Scientist: The target is a y4mF family transcriptional regulator from Nocardia farcinica.

Target sequence: MTEWQHVGELTRQVAAELRVQRAALDWTQQDLAQRVGIPHDALARIEACGSSIDLDLLTRFAAVFALDPPDFLAAAIRNSEQRLRDGNLYLPDGSLDPVQVSVAPPSKEHLAMLRATREERKRQRGE

Starting binder: SNKLGFPITPFTLREMQAEVLKKMPPEYRQDFADFSVALLALALQMPRSIIQEKAEGFVEAMQRFEKGELSASALIDKEQELIDELMPLQ

A model of the two together, with the target as the first chain:
């Protein structure tokens, strides 16, 4: 029923990377759609993780960014993992990172770490 | 029933959290973001009816924060409370 039931983790990583790469070039979503040769609303659905990305379309995305497809996929994976490690929920264009909503549920240990980190920050502020 | 007049889903939570972050004081921003990621990961594992039922208080807290009626620290407390309510249900 939810949109993530229709797309998997790698698709979410690629969708996020489209926003990263086009923001680095100072392109709008419409600019990227035009260069790839798809309708603007089709790209909007892809970036919102509302549709899958076939291999031919993936290849066209990589080519627009001057990357071989394996390098584009590696960048998508690497950049999403870095955002997770940094705790950065948002992409450079200001939108919510769709990959981080698809990560496994937090463990009790992870939550304890987040709470401890918050308490340390509060102490540093004198709270 | 839904006192807020709109469906509460992981998607609407994500959109509201994004708006909150734009207004979040810098010193609280990372804490809110950290717990927001955890909350969304939990919410994706829940039936929609559970999210609708359990998340109303947090959604109201985000709205109050947007109006300047709730502190950033109190909002993060509400986010942690919702996480604590959802953890046993997964």
């Amino acid at each position: 029923m939810t949109e993530w039931q229709h797309v998997g983790e790698l698709t979410r990583q690629v969708a996020a990377e489209l926003r990263v790469q086009r923001a680095a070039l100072d392109w709008t979503q419409q600019d990227l759609a035009q260069r790839v040769g798809i309708p603007h609303d089709a790209l909007a659905r892809i970036e919102a993780c509302g549709s899958s990305i076939d291999l031919d379309l993936l290849t066209r995305f990589a080519a627009v960014f001057a990357l071989d497809p394996p390098d584009f996929l590696a960048a998508a994976i690497r950049n999403s993992e870095q955002r997770l490690r940094d705790g950065n929920l948002y992409l450079p264009d200001g939108s919510l990172d769709p990959v981080q909503v698809s990560v496994a549920p937090p463990s009790k240990e992870h939550l304890a770490m987040l709470r401890a980190t918050r308490e340390e920050r509060k102490r540093q502020r004198g709270e | 029933s839904n006192k807020l007049g709109f469906p509460i889903t992981p998607f609407t939570l994500r959109e509201m959290q994004a708006e909150v972050l734009k207004k979040m004081p810098p010193e609280y921003r990372q804490d809110f973001a950290d717990f927001s990621v955890a909350l969304l990961a939990l919410a994706l594992q829940m039936p929609r009816s559970i999210i609708q039922e359990k998340a109303e208080g947090f959604v109201e807290a985000m709205q109050r924060f947007e109006k300047g009626e709730l502190s950033a620290s109190a909002l993060i407390d509400k986010e942690q409370e919702l996480i604590d309510e959802l953890m046993p249900l997964q």

Colleague: Every structure and binding change here is computed by a model, not measured.

Scientist: What happens with Gln30His and Phe35Asp in the binder's second helix?

Colleague: The pair is predicted to bind more weakly. In the baseline, Gln30 rests against the target's Arg121, and Phe35 against its Leu114, Arg115 and Arg118. The variant has no reliable placement. Replacing a ring with a small acid plausibly costs packing, but the two effects can't be separated.

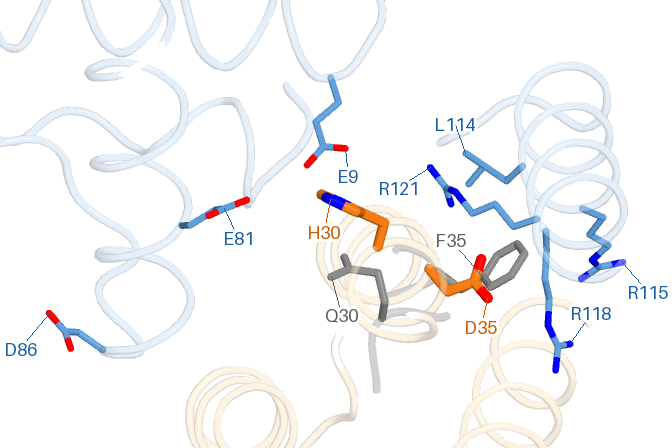
Gln30His and Phe35Asp with target Leu114, Arg115, Arg118 and Arg121, showing old side chains in gray, new ones in orange and target residues in blue. These views use one predicted model apiece and draw its polar contacts as dashes; only those that persist from model to model count as bonds in the text.

Scientist: And Ser73Asn, in the fourth helix?

Colleague: It comes out ahead in the prediction and becomes the baseline. Asparagine keeps serine's hydrogen bonds to the target's Arg118 and adds one to Glu127. The longer amide, both donor and acceptor, seems suited to linking these oppositely charged residues.

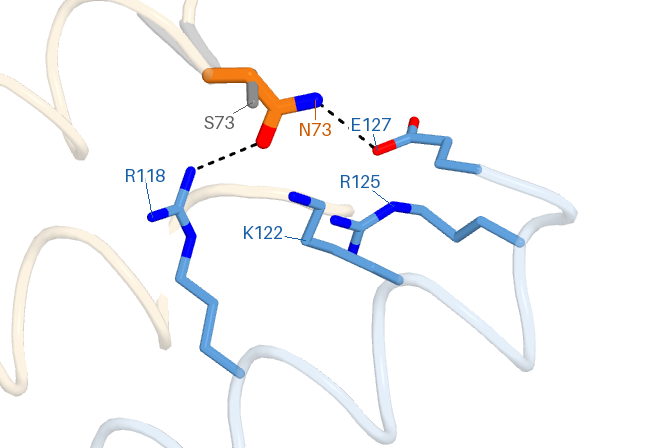
Ser73Asn with target Arg118 and Glu127.

Scientist: What about Glu27Ile, in the second helix?

Colleague: That variant is predicted to bind far more weakly. Glu27 lies against the target's Arg125, with a backbone hydrogen bond to it. With isoleucine, the model can't settle on an arrangement. Losing negative charge beside an arginine may be the cause.

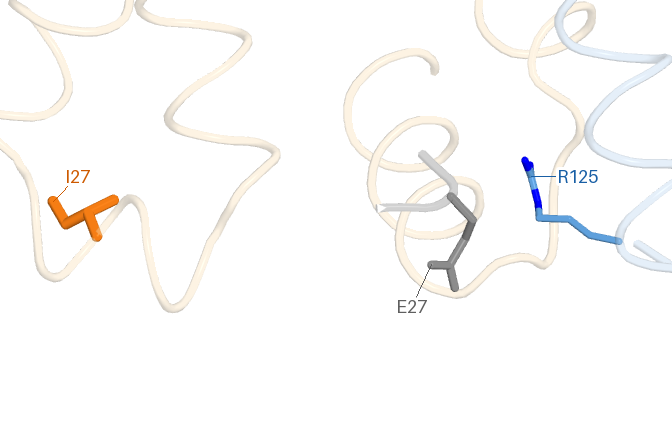
Glu27Ile with target Arg125.

Scientist: What does Arg14Tyr do in the first helix?

Colleague: Predicted binding is about the same, so the baseline stays. Arg14 has no stable contact, whereas tyrosine meets the target's Trp4 and Ala48 and hydrogen-bonds to its Leu96 backbone. The binder also shifts and its Gln80 stops packing against target Arg118, perhaps offsetting the gain.

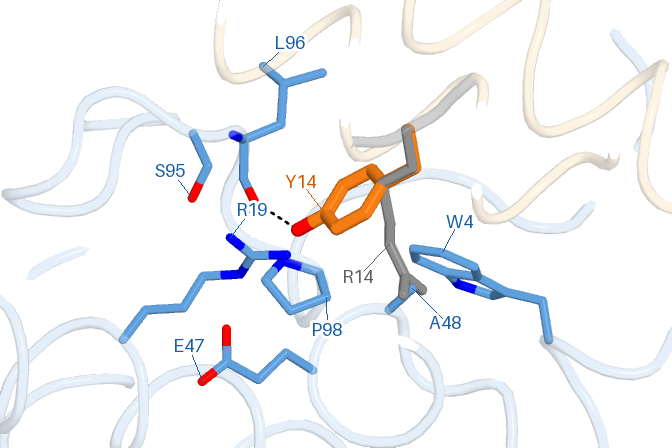
Arg14Tyr with target Trp4, Ala48 and Leu96.

Scientist: And Asp31Lys, in the second helix?

Colleague: It falls far behind in the prediction. Asp31 sits against the target's Arg118 and Arg121, forming a salt bridge with the latter. The lysine variant has no dependable docking, probably because reversing the charge turns attraction into repulsion.

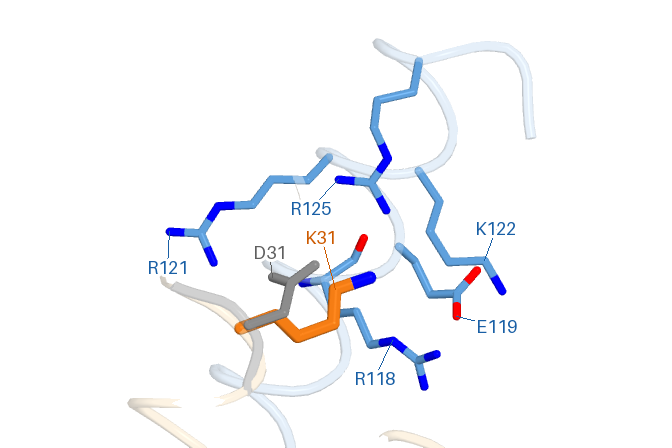
Asp31Lys with target Arg118, Arg121 and Lys122.

Scientist: How does Glu27Val fare?

Colleague: It is predicted to bind far more weakly. As with isoleucine, a defined contact with target Arg125 gives way to an uncertain complex. Both replacements are uncharged and branch near the backbone, so lost charge, poorer helix formation or both could be responsible.

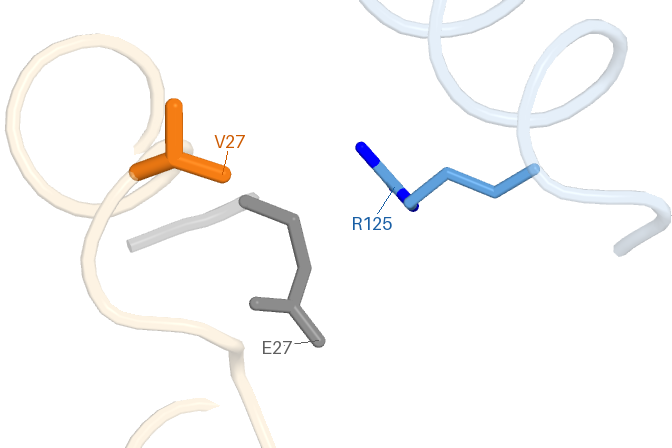
Glu27Val with target Arg125.

Scientist: What about Arg14Ile?

Colleague: The prediction is essentially level. Neither side chain holds a lasting contact with the target, though the binder moves and its Gln80 again loses packing on target Arg118. Hydrophobicity alone apparently adds little here.

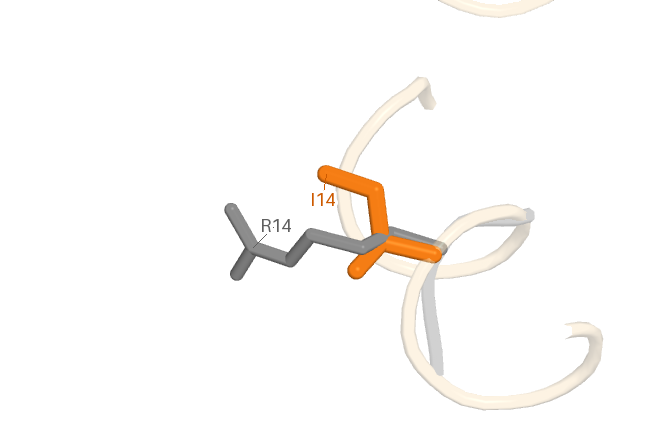
Arg14Ile, with no target residue close enough to draw.

Scientist: What if Gln17Leu, Asp34Ile and Ala38Ile come together?

Colleague: They come out behind in the prediction. Position 17 makes no consistent contact either way, while 34 and 38 still meet the target's Leu114 and Pro106. The binder shifts, gaining packing on target Leu111 and Pro105, but its Gln30 leaves target Arg121 and its Gln45 loses a hydrogen bond to the target's Val103 backbone. Added bulk may displace the second helix, though no one substitution can be blamed.

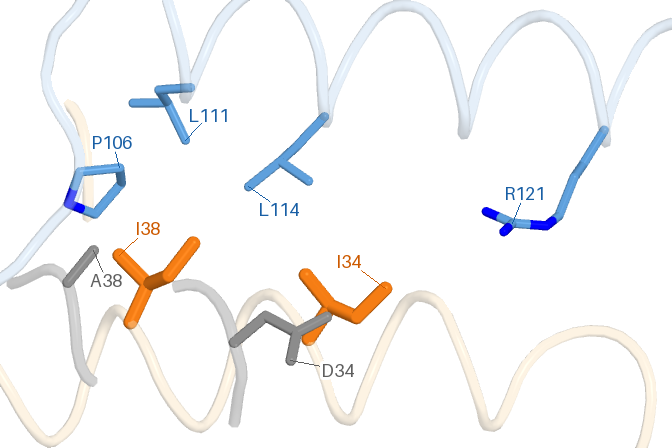
Asp34Ile and Ala38Ile with target Pro106, Leu114 and Arg121.

Scientist: And Gln80Trp, in the fourth helix?

Colleague: The binder is predicted to bind more weakly. Gln80 packs against the target's Arg115 and Arg118 and hydrogen-bonds to the latter. Tryptophan lies against Leu111 and Arg115 instead, and the binder shifts, breaking its Asp84 salt bridge to target Arg115. The extra packing seems a poor substitute for polar bonds to these arginines.

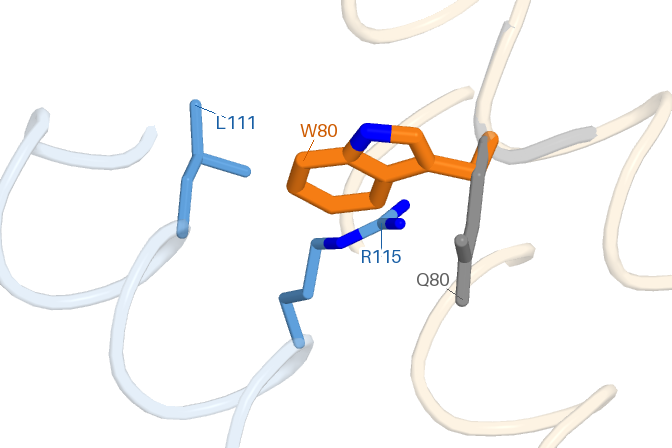
Gln80Trp with target Leu111 and Arg115.

Scientist: What comes of Arg14Tyr, Arg29Lys and Val37Leu?

Colleague: This combination is predicted to bind more tightly, and all three carry forward. The old residues hardly engage the target. Now Tyr14 packs against its Ala48, Leu96 and Pro98 and bonds to the Leu96 backbone, Lys29 makes a backbone hydrogen bond to its Tyr90, and Leu37 reaches its Leu89, Leu96 and Val101. The binder's Pro10 and Phe11 also gain contacts as it shifts. Better coverage of this largely hydrophobic loop may explain the result, but Tyr14 alone was neutral and the other two aren't isolated.

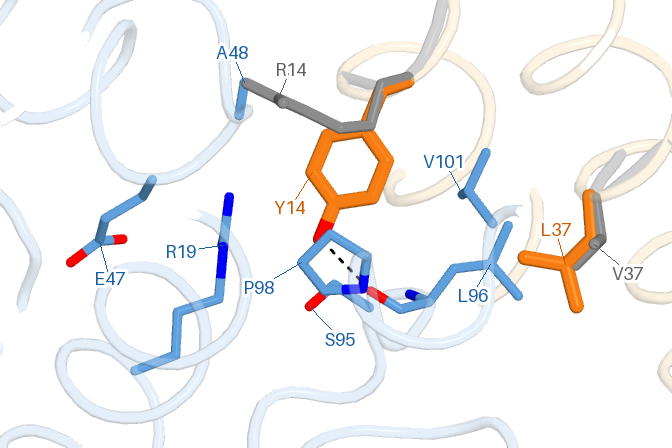
Arg14Tyr and Val37Leu with target Ala48, Leu96, Pro98 and Val101.

Scientist: And Phe11Asp, in the first helix?

Colleague: It comes out behind in the prediction. Phe11 packs against the target's Trp4, Arg45 and Ala48, while aspartate ends up at Tyr90. The binder's Tyr14 also loses target Ala48 and its bond to the Leu96 backbone. In this setting, the ring appears to help seat the helix.

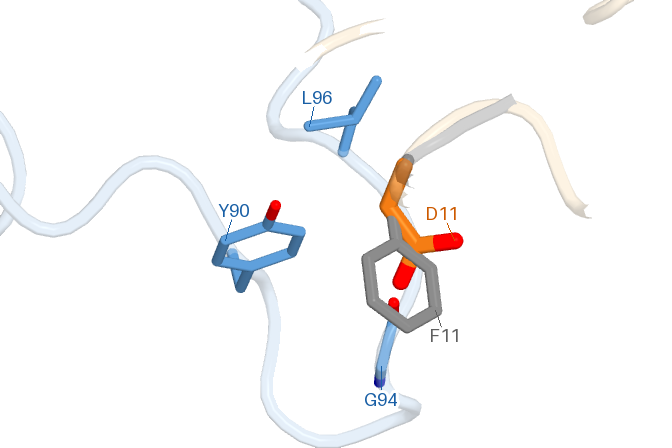
Phe11Asp with target Tyr90, Gly94 and Leu96.

Scientist: What about Arg48Thr, in the third helix?

Colleague: It is predicted to bind more tightly and joins the baseline. Arginine forms a salt bridge with the target's Glu3, whereas threonine only grazes Thr2. The contacts don't explain the gain.

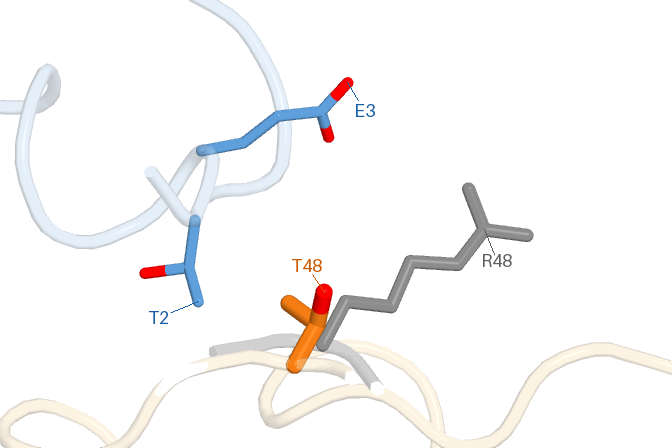
Arg48Thr with target Thr2 and Glu3.

Scientist: How do Leu21Arg, Leu37Phe and Asp84Ala fare?

Colleague: Together they land far behind in the prediction. Position 21 loses the target's Tyr90 and Leu96, position 37 keeps Val101 but loses Leu89 and Leu96, and position 84 gives up its salt bridge to Arg115. The binder shifts too. Both hydrophobic and charged contacts suffer, and their shares are unknown.

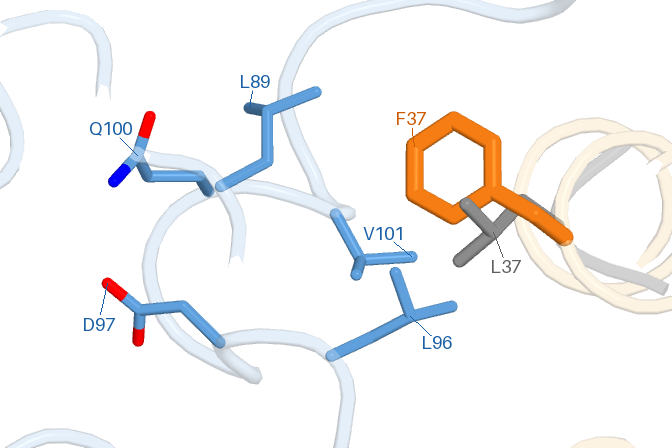
Leu37Phe with target Leu89, Leu96 and Val101.

Scientist: And Phe11Asp paired with Leu21Ala?

Colleague: The pair comes out ahead in the prediction, so both enter the baseline. Position 11 trades the target's Arg45 and Ala48 for Gly50, and the smaller Ala21 still touches its Tyr90 and Leu96. The binder's Lys22 gains target Asp93 but nears the like-charged Arg19, while its Leu37 loses some packing. Phe11Asp did poorly before, so context matters. Ala21 may let the helix settle differently, though Thr48 is also new since that step.

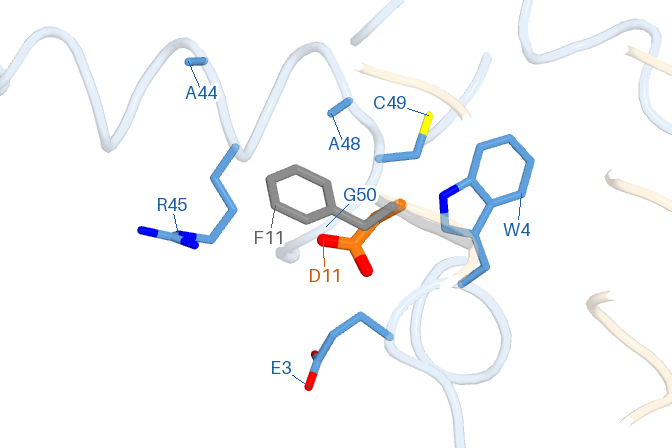
Phe11Asp with target Arg45, Ala48 and Gly50.

Scientist: What do Tyr14Phe and Ala18Pro do?

Colleague: That design is predicted to bind more weakly. Phe14 keeps the target's Trp4, Ala48 and Pro98 but, lacking a hydroxyl, loses the bond to its Leu96 backbone. Position 18 still touches target Ser95, yet proline may distort the helix, and the binder's Lys22 loses a backbone bond to target Gly94. Either substitution could be responsible.

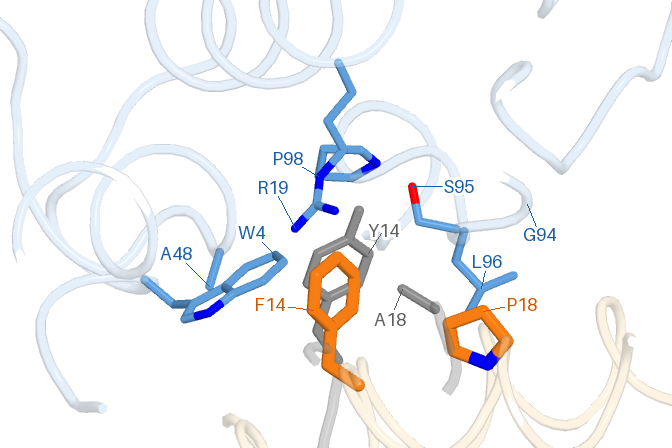
Tyr14Phe and Ala18Pro with target Trp4, Ser95, Leu96 and Pro98.

Scientist: What about Glu15Ala, Ala41Ser and Leu42Phe?

Colleague: Predicted binding hardly changes, and they aren't kept. Position 15 remains marginal. Ser41 turns packing on the target's Ser102 into a hydrogen bond with its backbone, and Phe42 extends from Pro106 to Pro105 and Leu111. The binder's Met87 and Gln90 lose those last two partners, so the gains may simply replace existing contacts.

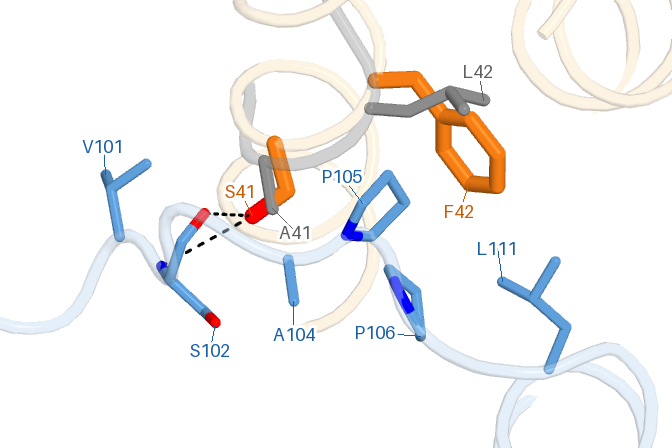
Ala41Ser and Leu42Phe with target Ser102, Pro105, Pro106 and Leu111.

Scientist: And Gln80Tyr?

Colleague: It ties, roughly, in the prediction, leaving the baseline as it is. The hydrogen bond moves from the target's Arg118 to Arg115, while the binder's Asp84 salt bridge and its Asn73 bond to target Glu127 disappear. Unlike tryptophan, tyrosine still bonds to an arginine, which may compensate.

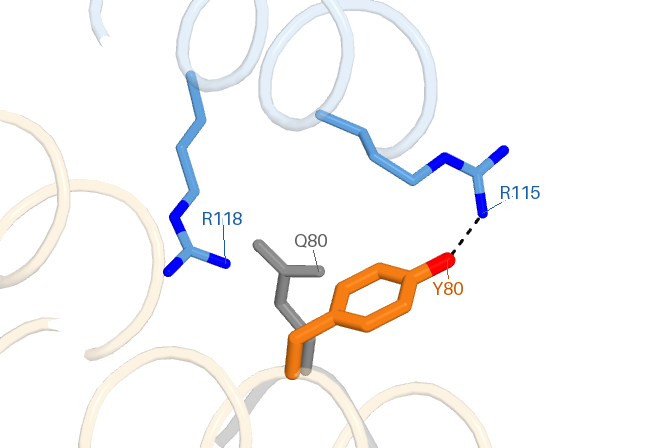
Gln80Tyr with target Arg115 and Arg118.

Scientist: What happens with Tyr14Leu, Leu44Ala and Met87Lys?

Colleague: They come out behind in the prediction. Leu14 keeps only the target's Ala48, losing Trp4, Leu96 and Pro98. Ala44 retains target Trp4 and adds a backbone bond to Gln5. Lys87 keeps target Leu111 and bonds to the Pro106 backbone, but leaves Lys108. Losing the tyrosine is a plausible cause, though it isn't isolated.

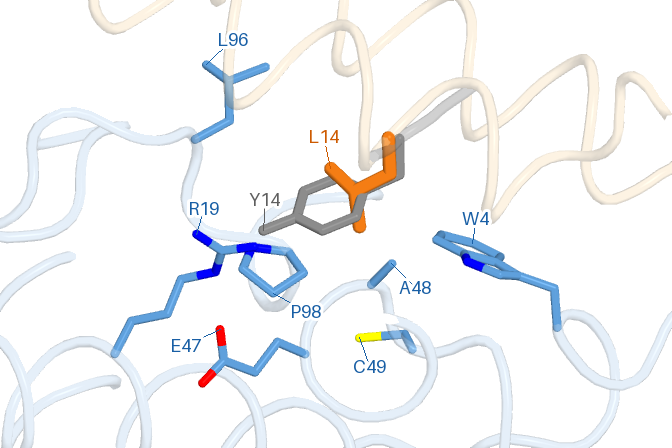
Tyr14Leu with target Trp4, Ala48, Leu96 and Pro98.

Scientist: Which design is best overall?

Colleague: The one carrying Phe11Asp, Arg14Tyr, Leu21Ala, Arg29Lys, Val37Leu, Arg48Thr and Ser73Asn. It is predicted to bind far more tightly than the start, with a confidently modelled interface.

Final binder: SNKLGFPITPDTLYEMQAEVAKKMPPEYKQDFADFSLALLALALQMPTSIIQEKAEGFVEAMQRFEKGELSANALIDKEQELIDELMPLQ

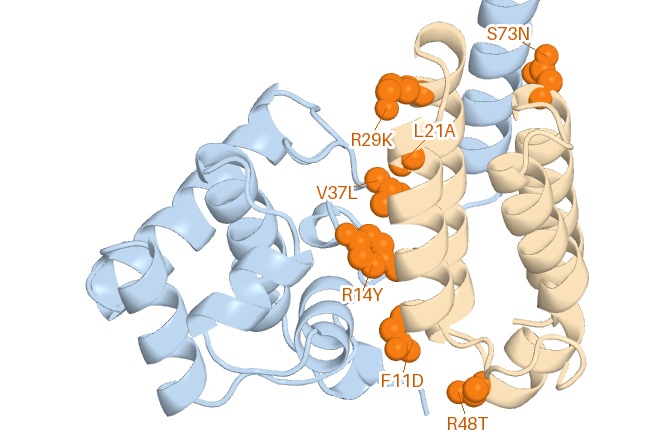
The final complex, with the target pale blue, the binder pale orange and the changed side chains as orange spheres.

Scientist: So what does this target want from a binder?

Colleague: The predictions favor acidic and polar side chains facing the target's arginine-rich helix: Glu27 by Arg125, Asp31 and Asp34 by Arg121, Asn73, Asp77 and Gln80 by Arg118, and Asp84 by Arg115, with the binder's Phe35 packing alongside.

Against the target's long loop, they favor mostly hydrophobic residues of suitable size: Ala21 at Tyr90 and Leu96, Leu37 at Leu89, and Ala38 and Leu42 at Pro106. Tyr14 offers both a ring and a hydrogen bond, though its benefit, like that of Asp11, appears only in combination.

They argue most strongly against a positive charge at binder position 31 or a branched hydrophobe at 27, and also against tryptophan at 80. New contacts that displace existing ones tend to bring no predicted gain.